Designing a nanobody against the lectin PA-IIL

The surface covered by this nanobody was a stretch of beta strands and neighbouring loops on fucose-binding lectin II (PA-IIL) from Pseudomonadota, where small hydrophobic side chains lay among polar ones. All structures were computer models, and every effect on binding was predicted from their interfaces rather than measured.

Target sequence: MAKQGVFTLPANISFGVTAYANSQYTETLTVLVDGVSKGTFSGTGANEVSLGHKVFNSGKGAIQVTVSAHGSASDLVSTQVVLGGKANFALLASEDGGDGDYNDCVAILNWAIG

Starting nanobody: QVQLVESGGGLVQSGDSLRLSCTASGRSFKFNNMGWYRQAPGKRRELVADILGGGYILYADSVKGRFTISRDNTKDTVYLQMNSLKPEDTAVYYCNAFSFEVMEDYWGKGTQVTVSS

Here is the predicted structure of the unmutated complex.
């Protein structure tokens, strides 16, 4: 099984991260660049509650996103797509329970921006 | 080829401690992340602890405060110190490692930990 929540980006670029929650638990999404936490998104609610949008620098390009809820790491699924040969997206979803629908925390990474 | 070899599993009583180790070999690149997962019968494989290349550490809620992950990069080895073991910790424990250089995820064959009450 391929590792989920990990992405390689071009070095030294800006990328956006946008996150949403669909959970009774507080979702905490953490963005790590080159193994160092650079920011978090946190919140709770139903029906795609926005957790906000932040911009990060890719450093050397090693990007990892983790999600936790109620103090436990969430199970992740992720993929990367390129639209039109230029628009890059990394898509991530998480599940806090066993056999859920993988919508407890949803995130989109995109680059290039600016 | 890349191998991850776990050791340290066994049968113990509730309240006991065990230390797992996992050594990586057979590669020319370094792992960014190393960690431990476990799978109990009838359950999905779950993260126990993960340590990332920059030292960031994640634990599952059920082991927080009882288990400690560490790594020795000079030996390509990751450890899991398991204290205050409970019967619900009974599972096969798998070593995991990931490299951004090759974008590949590697797994050991697992070591059984059984905690009797």
């Amino acid at each position: 099984m391929a590792k989920q929540g990990v992405f390689t980006l071009p070095a030294n670029i800006s990328f956006g991260v946008t996150a949403y929650a669909n959970s009774q638990y507080t979702e905490t999404l953490t963005v790590l660049v080159d193994g160092v936490s650079k920011g978090t998104f946190s919140g709770t609610g139903a029906n795609e509650v926005s957790l906000g949008h932040k911009v990060f620098n890719s450093g050397k390009g090693a990007i990892q996103v983790t999600v936790s809820a109620h103090g436990s790491a969430s199970d992740l699924v992720s993929t990367q797509v390129v639209l039109g040969g230029k628009a890059n997206f990394a898509l991530l979803a998480s599940e806090d329970g066993g056999d859920g629908d993988y919508n407890d925390c949803v995130a989109i990474l995109n680059w290039a921006i600016g | 080829q890349v191998q991850l070899v776990e050791s340290g599993g066994g049968l113990v009583q509730s309240g006991d401690s065990l230390r797992l180790s996992c050594t990586a070999s057979g590669r020319s690149f370094k792992f960014n992340n190393m960690g431990w997962y476990r799978q109990a019968p009838g359950k999905r494989r779950e993260l126990v602890a993960d340590i990332l290349g920059g030292g960031y550490i994640l634990y599952a809620d059920s082991v927080k405060g009882r288990f400690t992950i560490s790594r020795d990069n000079t030996k390509d080895t990751v450890y899991l110190q398991m204290n205050s073991l409970k019967p619900e910790d009974t599972a096969v424990y798998y070593c995991n490692a990931f490299s951004f250089e090759v974008m590949e995820d590697y797994w050991g064959k697992g070591t059984q930990v059984t905690v009797s009450s």

Numbering runs sequentially along each chain, not by an antibody scheme. Each design was made from, and compared with, the best one so far, which we will call the working design.

1. We begin with L58Q, M103T and D105Y. Binder Leu58 in CDR2 had rested against target Thr66, while in CDR3 Met103 grazed target Val6 and Thr8, and Asp105 lay against target Lys3. Predicted affinity was far lower, and the edits were dropped. No reliable complex emerged, so there were no new contacts to inspect. A polar glutamine may have been a poor substitute for leucine, but any of the three edits could have been responsible.

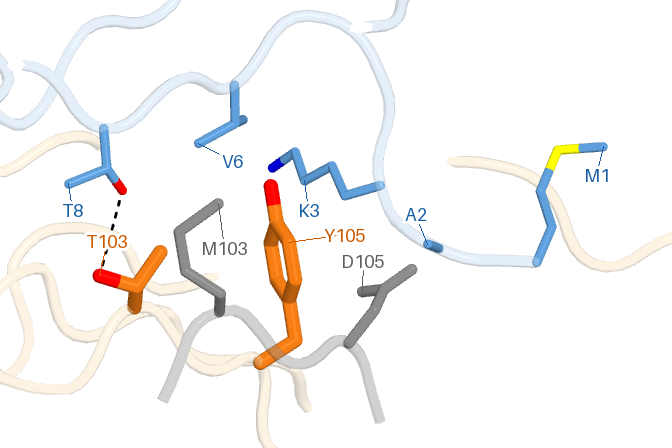
Binder edits D105Y and M103T near target Lys3, Val6 and Thr8, with old side chains in gray, new ones in orange and target residues in blue. These views use one predicted model apiece and draw its polar contacts as dashes; the discussion ignores those that don't recur across predictions.

2. This design combined L52Y, M103D and D105S. Leu52 in CDR2 had packed against target Leu32 and Gln64, and the two CDR3 residues had sat by target Val6, Thr8 and Lys3. The set was predicted to be harmless but no improvement, so the starting sequence stayed. Tyr52 kept leucine's partners, Asp103 made no lasting contact, Ser105 brushed target Met1 and Lys3, and binder Phe100 reached target Gln64. Apparently neither Met103 nor Asp105 was essential.

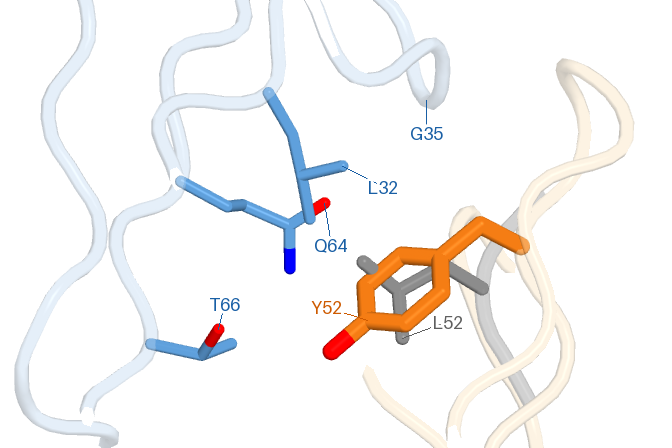
Binder edit L52Y beside target Leu32, Gly35, Gln64 and Thr66.

3. Next came Y56F, L58T and F100K. Tyr56 in CDR2 had covered target Thr30 and Leu32, Leu58 had met target Thr66, and Phe100 in CDR3 had lain on target Val6, Ala62 and Ile63. The modelled interface deteriorated sharply, with no dependable pose, and nothing was kept. Putting a charged lysine on that hydrophobic patch was a plausible cause, though the CDR2 contacts had been altered too.

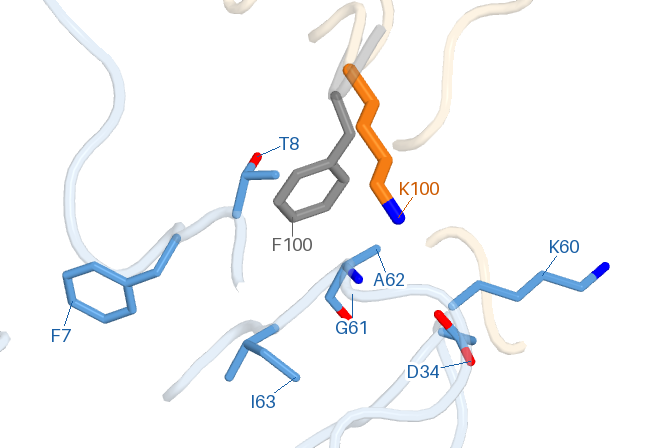
Binder edit F100K, overlaid on the working design's pose, near target Phe7, Ala62 and Ile63.

4. G54A, Y56A and L58D all fell in CDR2, where Gly54 had skimmed target Gly35, and Tyr56 and Leu58 had covered target Thr30, Leu32 and Thr66. Together they were predicted to destabilize the complex greatly and were discarded. The model could not place the nanobody with confidence. Removing a ring and turning a leucine into an acid probably stripped away much of this loop's packing surface.

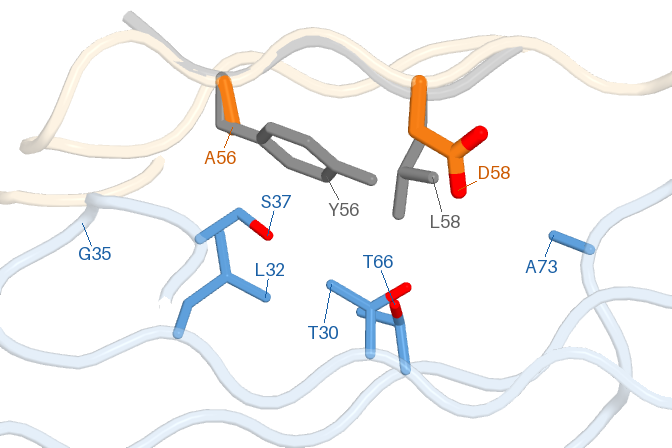
Binder edits Y56A and L58D, overlaid on the working design's pose, near target Thr30, Leu32 and Thr66.

5. The edits here were N33I and F100Y. Asn33 in CDR1 had hydrogen-bonded to target Gln64, and Phe100 had occupied the target's Val6, Ala62 and Ile63 patch. The predicted effect was neutral, and the working design stood. Ile33 packed on target Lys3, while Tyr100 kept the patch and hydrogen-bonded to the backbone of target Ile63. Elsewhere, binder Tyr37 and Lys64 bonded to target Lys3 and the Gly71 backbone, respectively, and Met103 settled on target Thr8. These gains may only have offset the lost Gln64 bond.

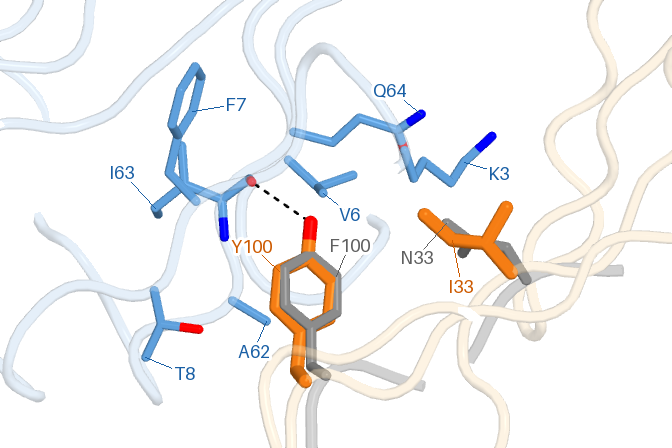
Binder edits F100Y and N33I among target Lys3, Val6, Ala62, Ile63 and Gln64.

6. N33T, L52T and F98W changed a residue in each CDR. Asn33 had bonded to target Gln64, Leu52 had touched target Leu32 and Gln64, and Phe98 had pressed on target Lys3 and Val6. This combination was predicted to be very harmful and was set aside. With no trustworthy pose, we could only guess that tryptophan was too bulky, or that changing both neighbours of Gln64 cost too much.

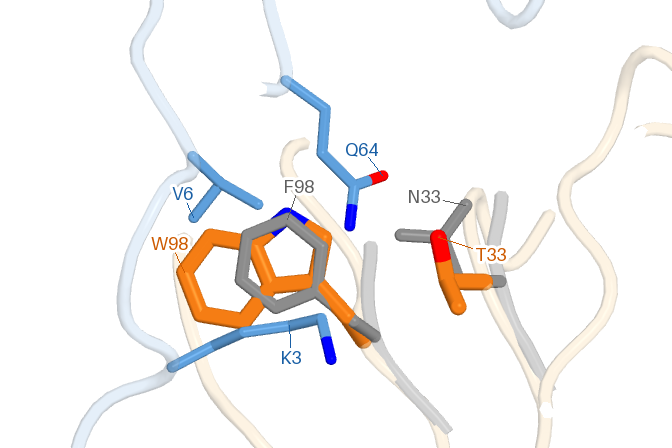
Binder edits F98W and N33T, overlaid on the working design's pose, near target Lys3, Val6 and Gln64.

7. L52T was now paired with D105E, replacing the leucine against target Leu32 and Gln64 and the aspartate against target Lys3. Predicted affinity was higher, and this became the working design. Thr52 packed on target Gly35 and hydrogen-bonded to its backbone, while Glu105 only grazed target Met1, Ala2 and Lys3. The new bond may have helped, though the edits were not separated. Threonine at 52 was evidently not enough by itself to explain design 6.

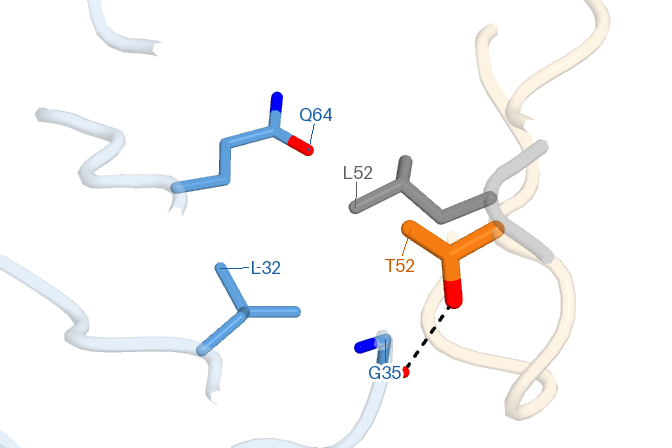
Binder edit L52T beside target Leu32, Gly35 and Gln64.

8. Then came Y56W, F98D and M103I. Tyr56 had lain over target Thr30 and Leu32, Phe98 over target Lys3 and Val6, and Met103 just within reach of target Val6 and Thr8. The predicted effect was strongly negative, so none was retained. No convincing complex formed in the model. Aspartate might seem a good partner for Lys3, but it could not have replaced a ring's packing against valine and the lysine's hydrocarbon stem.

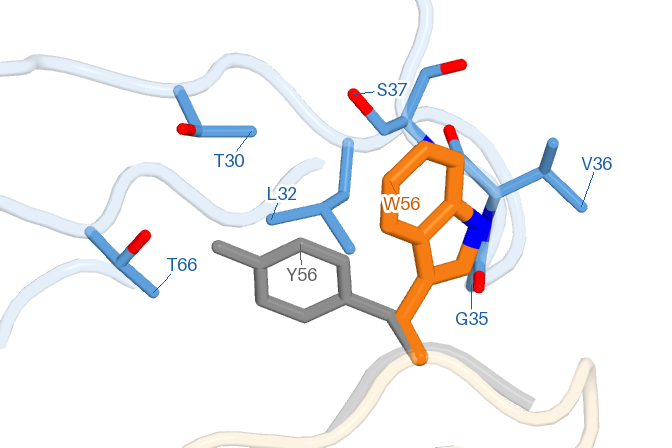
Binder edit Y56W, overlaid on the working design's pose, near target Thr30, Leu32 and Thr66.

9. Y56S and M103I again altered the ring on target Thr30 and Leu32 and the methionine near target Val6 and Thr8, this time with Phe98 intact. The modelled interface deteriorated severely, and the pair was rejected. The pose was again uncertain. Serine was probably too small to cover Leu32, although isoleucine at 103, shared with design 8, remained a suspect.

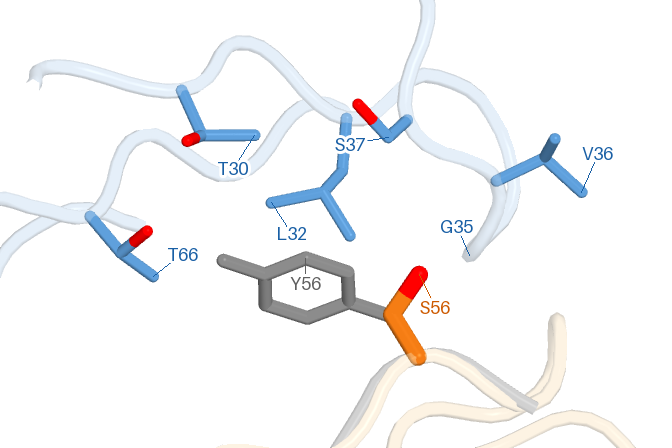
Binder edit Y56S, overlaid on the working design's pose, near target Thr30, Leu32 and Thr66.

10. F98I, F100N and E105R were all in CDR3. The phenylalanines had together covered target Lys3, Val6, Ala62 and Ile63, and Glu105 had brushed the target's N-terminus. Predicted affinity fell steeply, leaving the working design unchanged. No credible pose was found. Losing both rings likely uncovered the hydrophobic patch, and arginine may have been unwelcome near target Lys3.

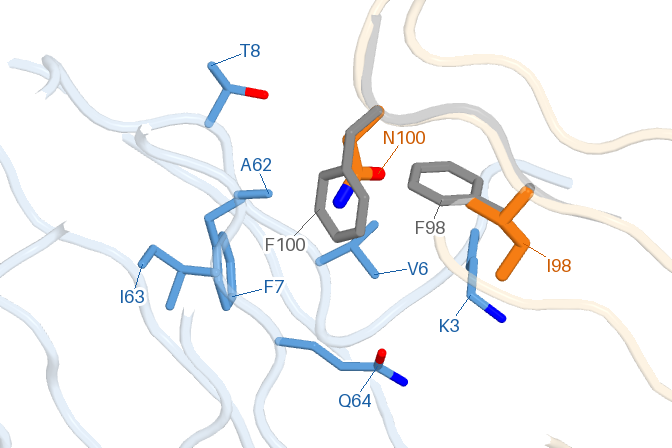
Binder edits F100N and F98I, overlaid on the working design's pose, near target Lys3, Val6, Ala62 and Ile63.

11. With G54K, G55N and E105D, we come to peripheral residues. Gly54 had skimmed target Gly35 and Val36, Gly55 target Gly35, and Glu105 the target's N-terminus. The edits were predicted to destabilize the complex severely and were dropped. No pose was reliable, and such light contacts hardly explained the loss. Since aspartate at 105 had served in the starting design, suspicion fell on the glycine replacements, which may have distorted the CDR2 turn.

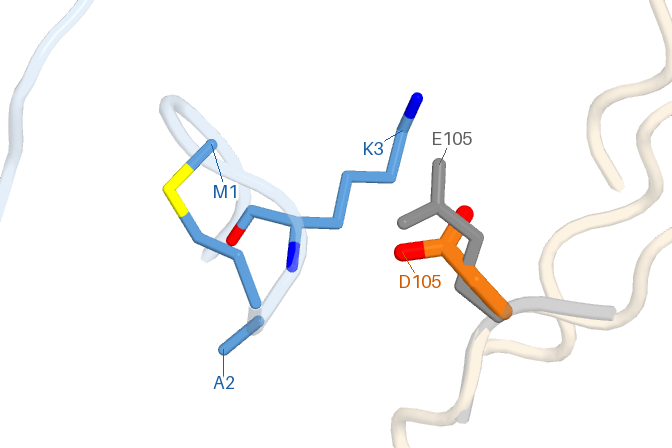
Binder edit E105D, overlaid on the working design's pose, near target Met1, Ala2 and Lys3.

12. T52I and Y59T followed. Thr52 had bonded to the backbone of target Gly35, and Tyr59 in CDR2 had lightly touched target Gly71, Ser72 and Ala73. The modelled interface improved, and both edits were carried forward. Ile52 packed on target Gln64, and Thr59 merely grazed target Gly71. Threonine's bond was therefore dispensable. A branched side chain may have suited position 52, or a smaller one position 59, but the contacts did not settle this.

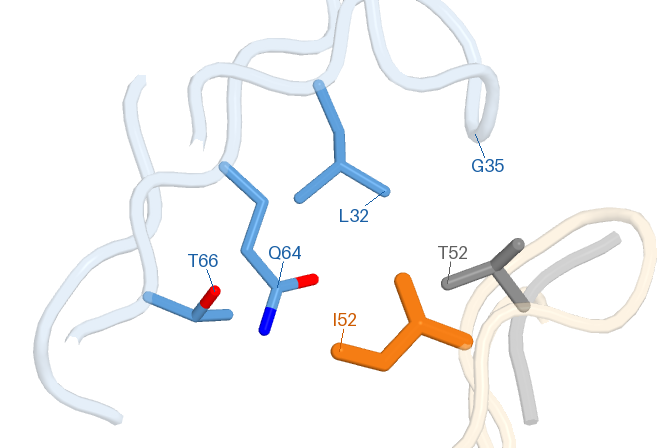
Binder edit T52I beside target Leu32, Gly35, Gln64 and Thr66.

13. This design brought together N33P, Y56H and F100Y. Asn33 had bonded to target Gln64, Tyr56 had covered target Thr30 and Leu32, and Phe100 had lain on target Val6, Ala62 and Ile63. Predicted affinity was much higher, and all three entered the working design. Tyr100 packed on target Gly35, Ala62 and Gln64 and hydrogen-bonded to Gln64, which Pro33 only brushed. His56 had no stable contact. Binder Ile52 reached target Leu32, Thr59 made a backbone-to-backbone bond with target Ala73, and framework Asp61 bonded to target Ser72. Because F100Y had brought no net gain in design 5, the benefit probably depended on its company and a resettling of the interface.

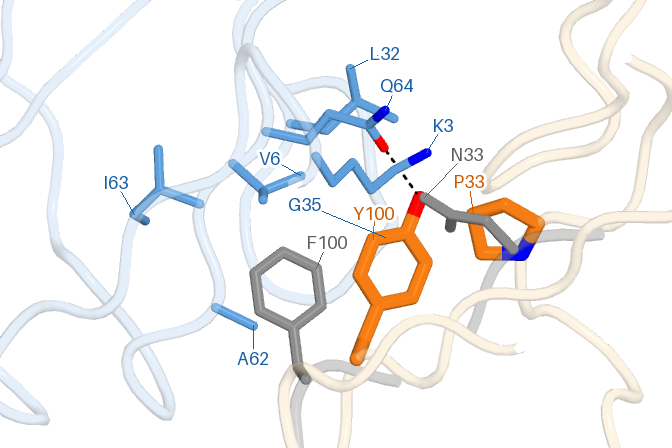
Binder edits F100Y and N33P among target Gly35, Ala62, Ile63 and Gln64.

14. The next edits were F31L, G54E and V102L. Phe31 in CDR1 and Val102 in CDR3 had made no persistent contact, while Gly54 by now shared a backbone hydrogen bond with target Gly35. They were predicted to be helpful and were adopted. Leu31 grazed target Asp34 and Gly35, and neither Glu54 nor Leu102 held a contact. His56, however, now packed on target Thr30 and Leu32 and hydrogen-bonded to target Thr66. Binder Arg44 lost a salt bridge to target Asp75, and Met103 left target Ala62. The gain seemed indirect, perhaps arising from a better-seated CDR2.

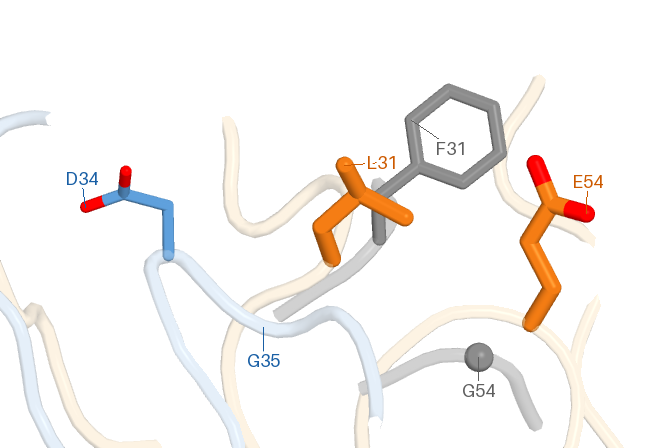
Binder edits F31L and G54E near target Asp34 and Gly35.

15. L31I, T59F and Y100W replaced a leucine near target Asp34 and Gly35, a threonine backbone-bonded to target Ala73, and the tyrosine bonded to target Gln64. The predicted effect was strongly negative, and the working design remained. Ile31 and Phe59 preserved the earlier contacts, and Met103 gained target Thr8. Trp100 packed on target Val6, Ala62, Ile63 and Gln64 but made no hydrogen bond. Losing that bond was a likely cost, though the larger residue at 59 may also have mattered.

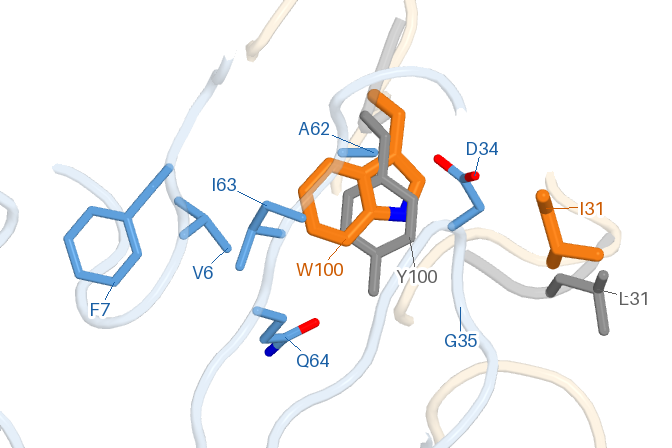
Binder edits Y100W and L31I near target Asp34, Gly35, Ala62 and Gln64.

16. I52L and H56Y restored two starting residues. Ile52 had touched target Leu32 and Gln64, while His56 had packed on target Thr30, Leu32 and Thr66 and bonded to Thr66. Predicted affinity was lower, and the reversions were not kept. Leu52 retained only Leu32, and Tyr56 traded histidine's contacts for a hydrogen bond to target Thr30. Binder Glu54, Tyr100 and Met103 gained packing on target Val36, Asp34 and Thr8, respectively, apparently without making up the loss. The more compact isoleucine and histidine pair seemed to fit these strands better.

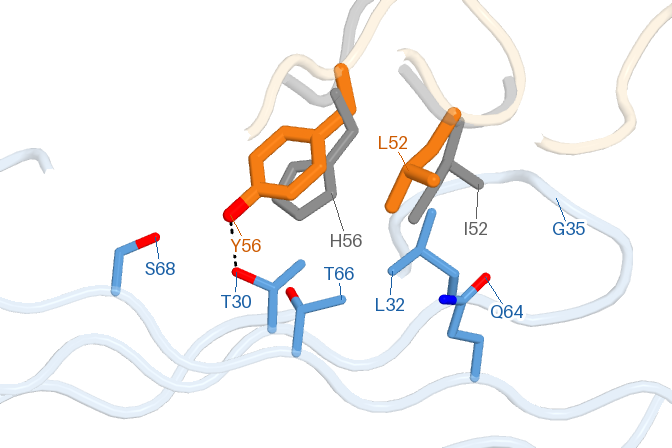
Binder edits H56Y and I52L beside target Thr30, Leu32, Gln64 and Thr66.

The best overall was design 14, with a confidently modelled interface and a predicted affinity far above the start. It carried F31L, N33P, L52I, G54E, Y56H, Y59T, F100Y, V102L and D105E.

Final nanobody: QVQLVESGGGLVQSGDSLRLSCTASGRSFKLNPMGWYRQAPGKRRELVADIIGEGHILTADSVKGRFTISRDNTKDTVYLQMNSLKPEDTAVYYCNAFSYELMEEYWGKGTQVTVSS

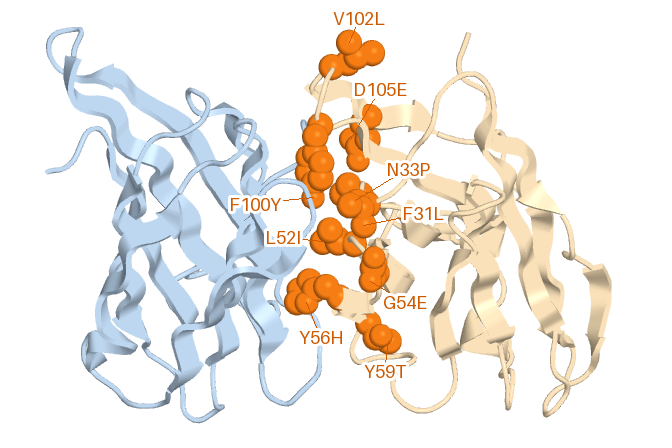
The final complex, with the target in pale blue, the binder in pale orange and side chains that differ from the start as orange spheres.

So what did this target want? Across its Leu32, Gln64 and Thr66, the predictions favored compact packing from CDR2: a branched hydrophobe, isoleucine, at binder position 52, a small hydrogen-bonding ring, histidine, at 56, and leucine at 58. In CDR3 they favored phenylalanine at 98 against target Lys3 and Val6, and tyrosine at 100, covering target Ala62 while bonding to Gln64. Around this core, binder Pro33 packed on target Lys3 and Asp50 formed a salt bridge with it, while Thr59, Asp61 and Lys64 hydrogen-bonded to the target loop from His70 to Ala73.

The predictions argued against polar replacements for binder Leu58, against removing the rings at 56, 98 or 100, and against enlarging any of those rings to tryptophan. Since every edit came with others, these preferences were inferences from combinations, and actual binding remained untested.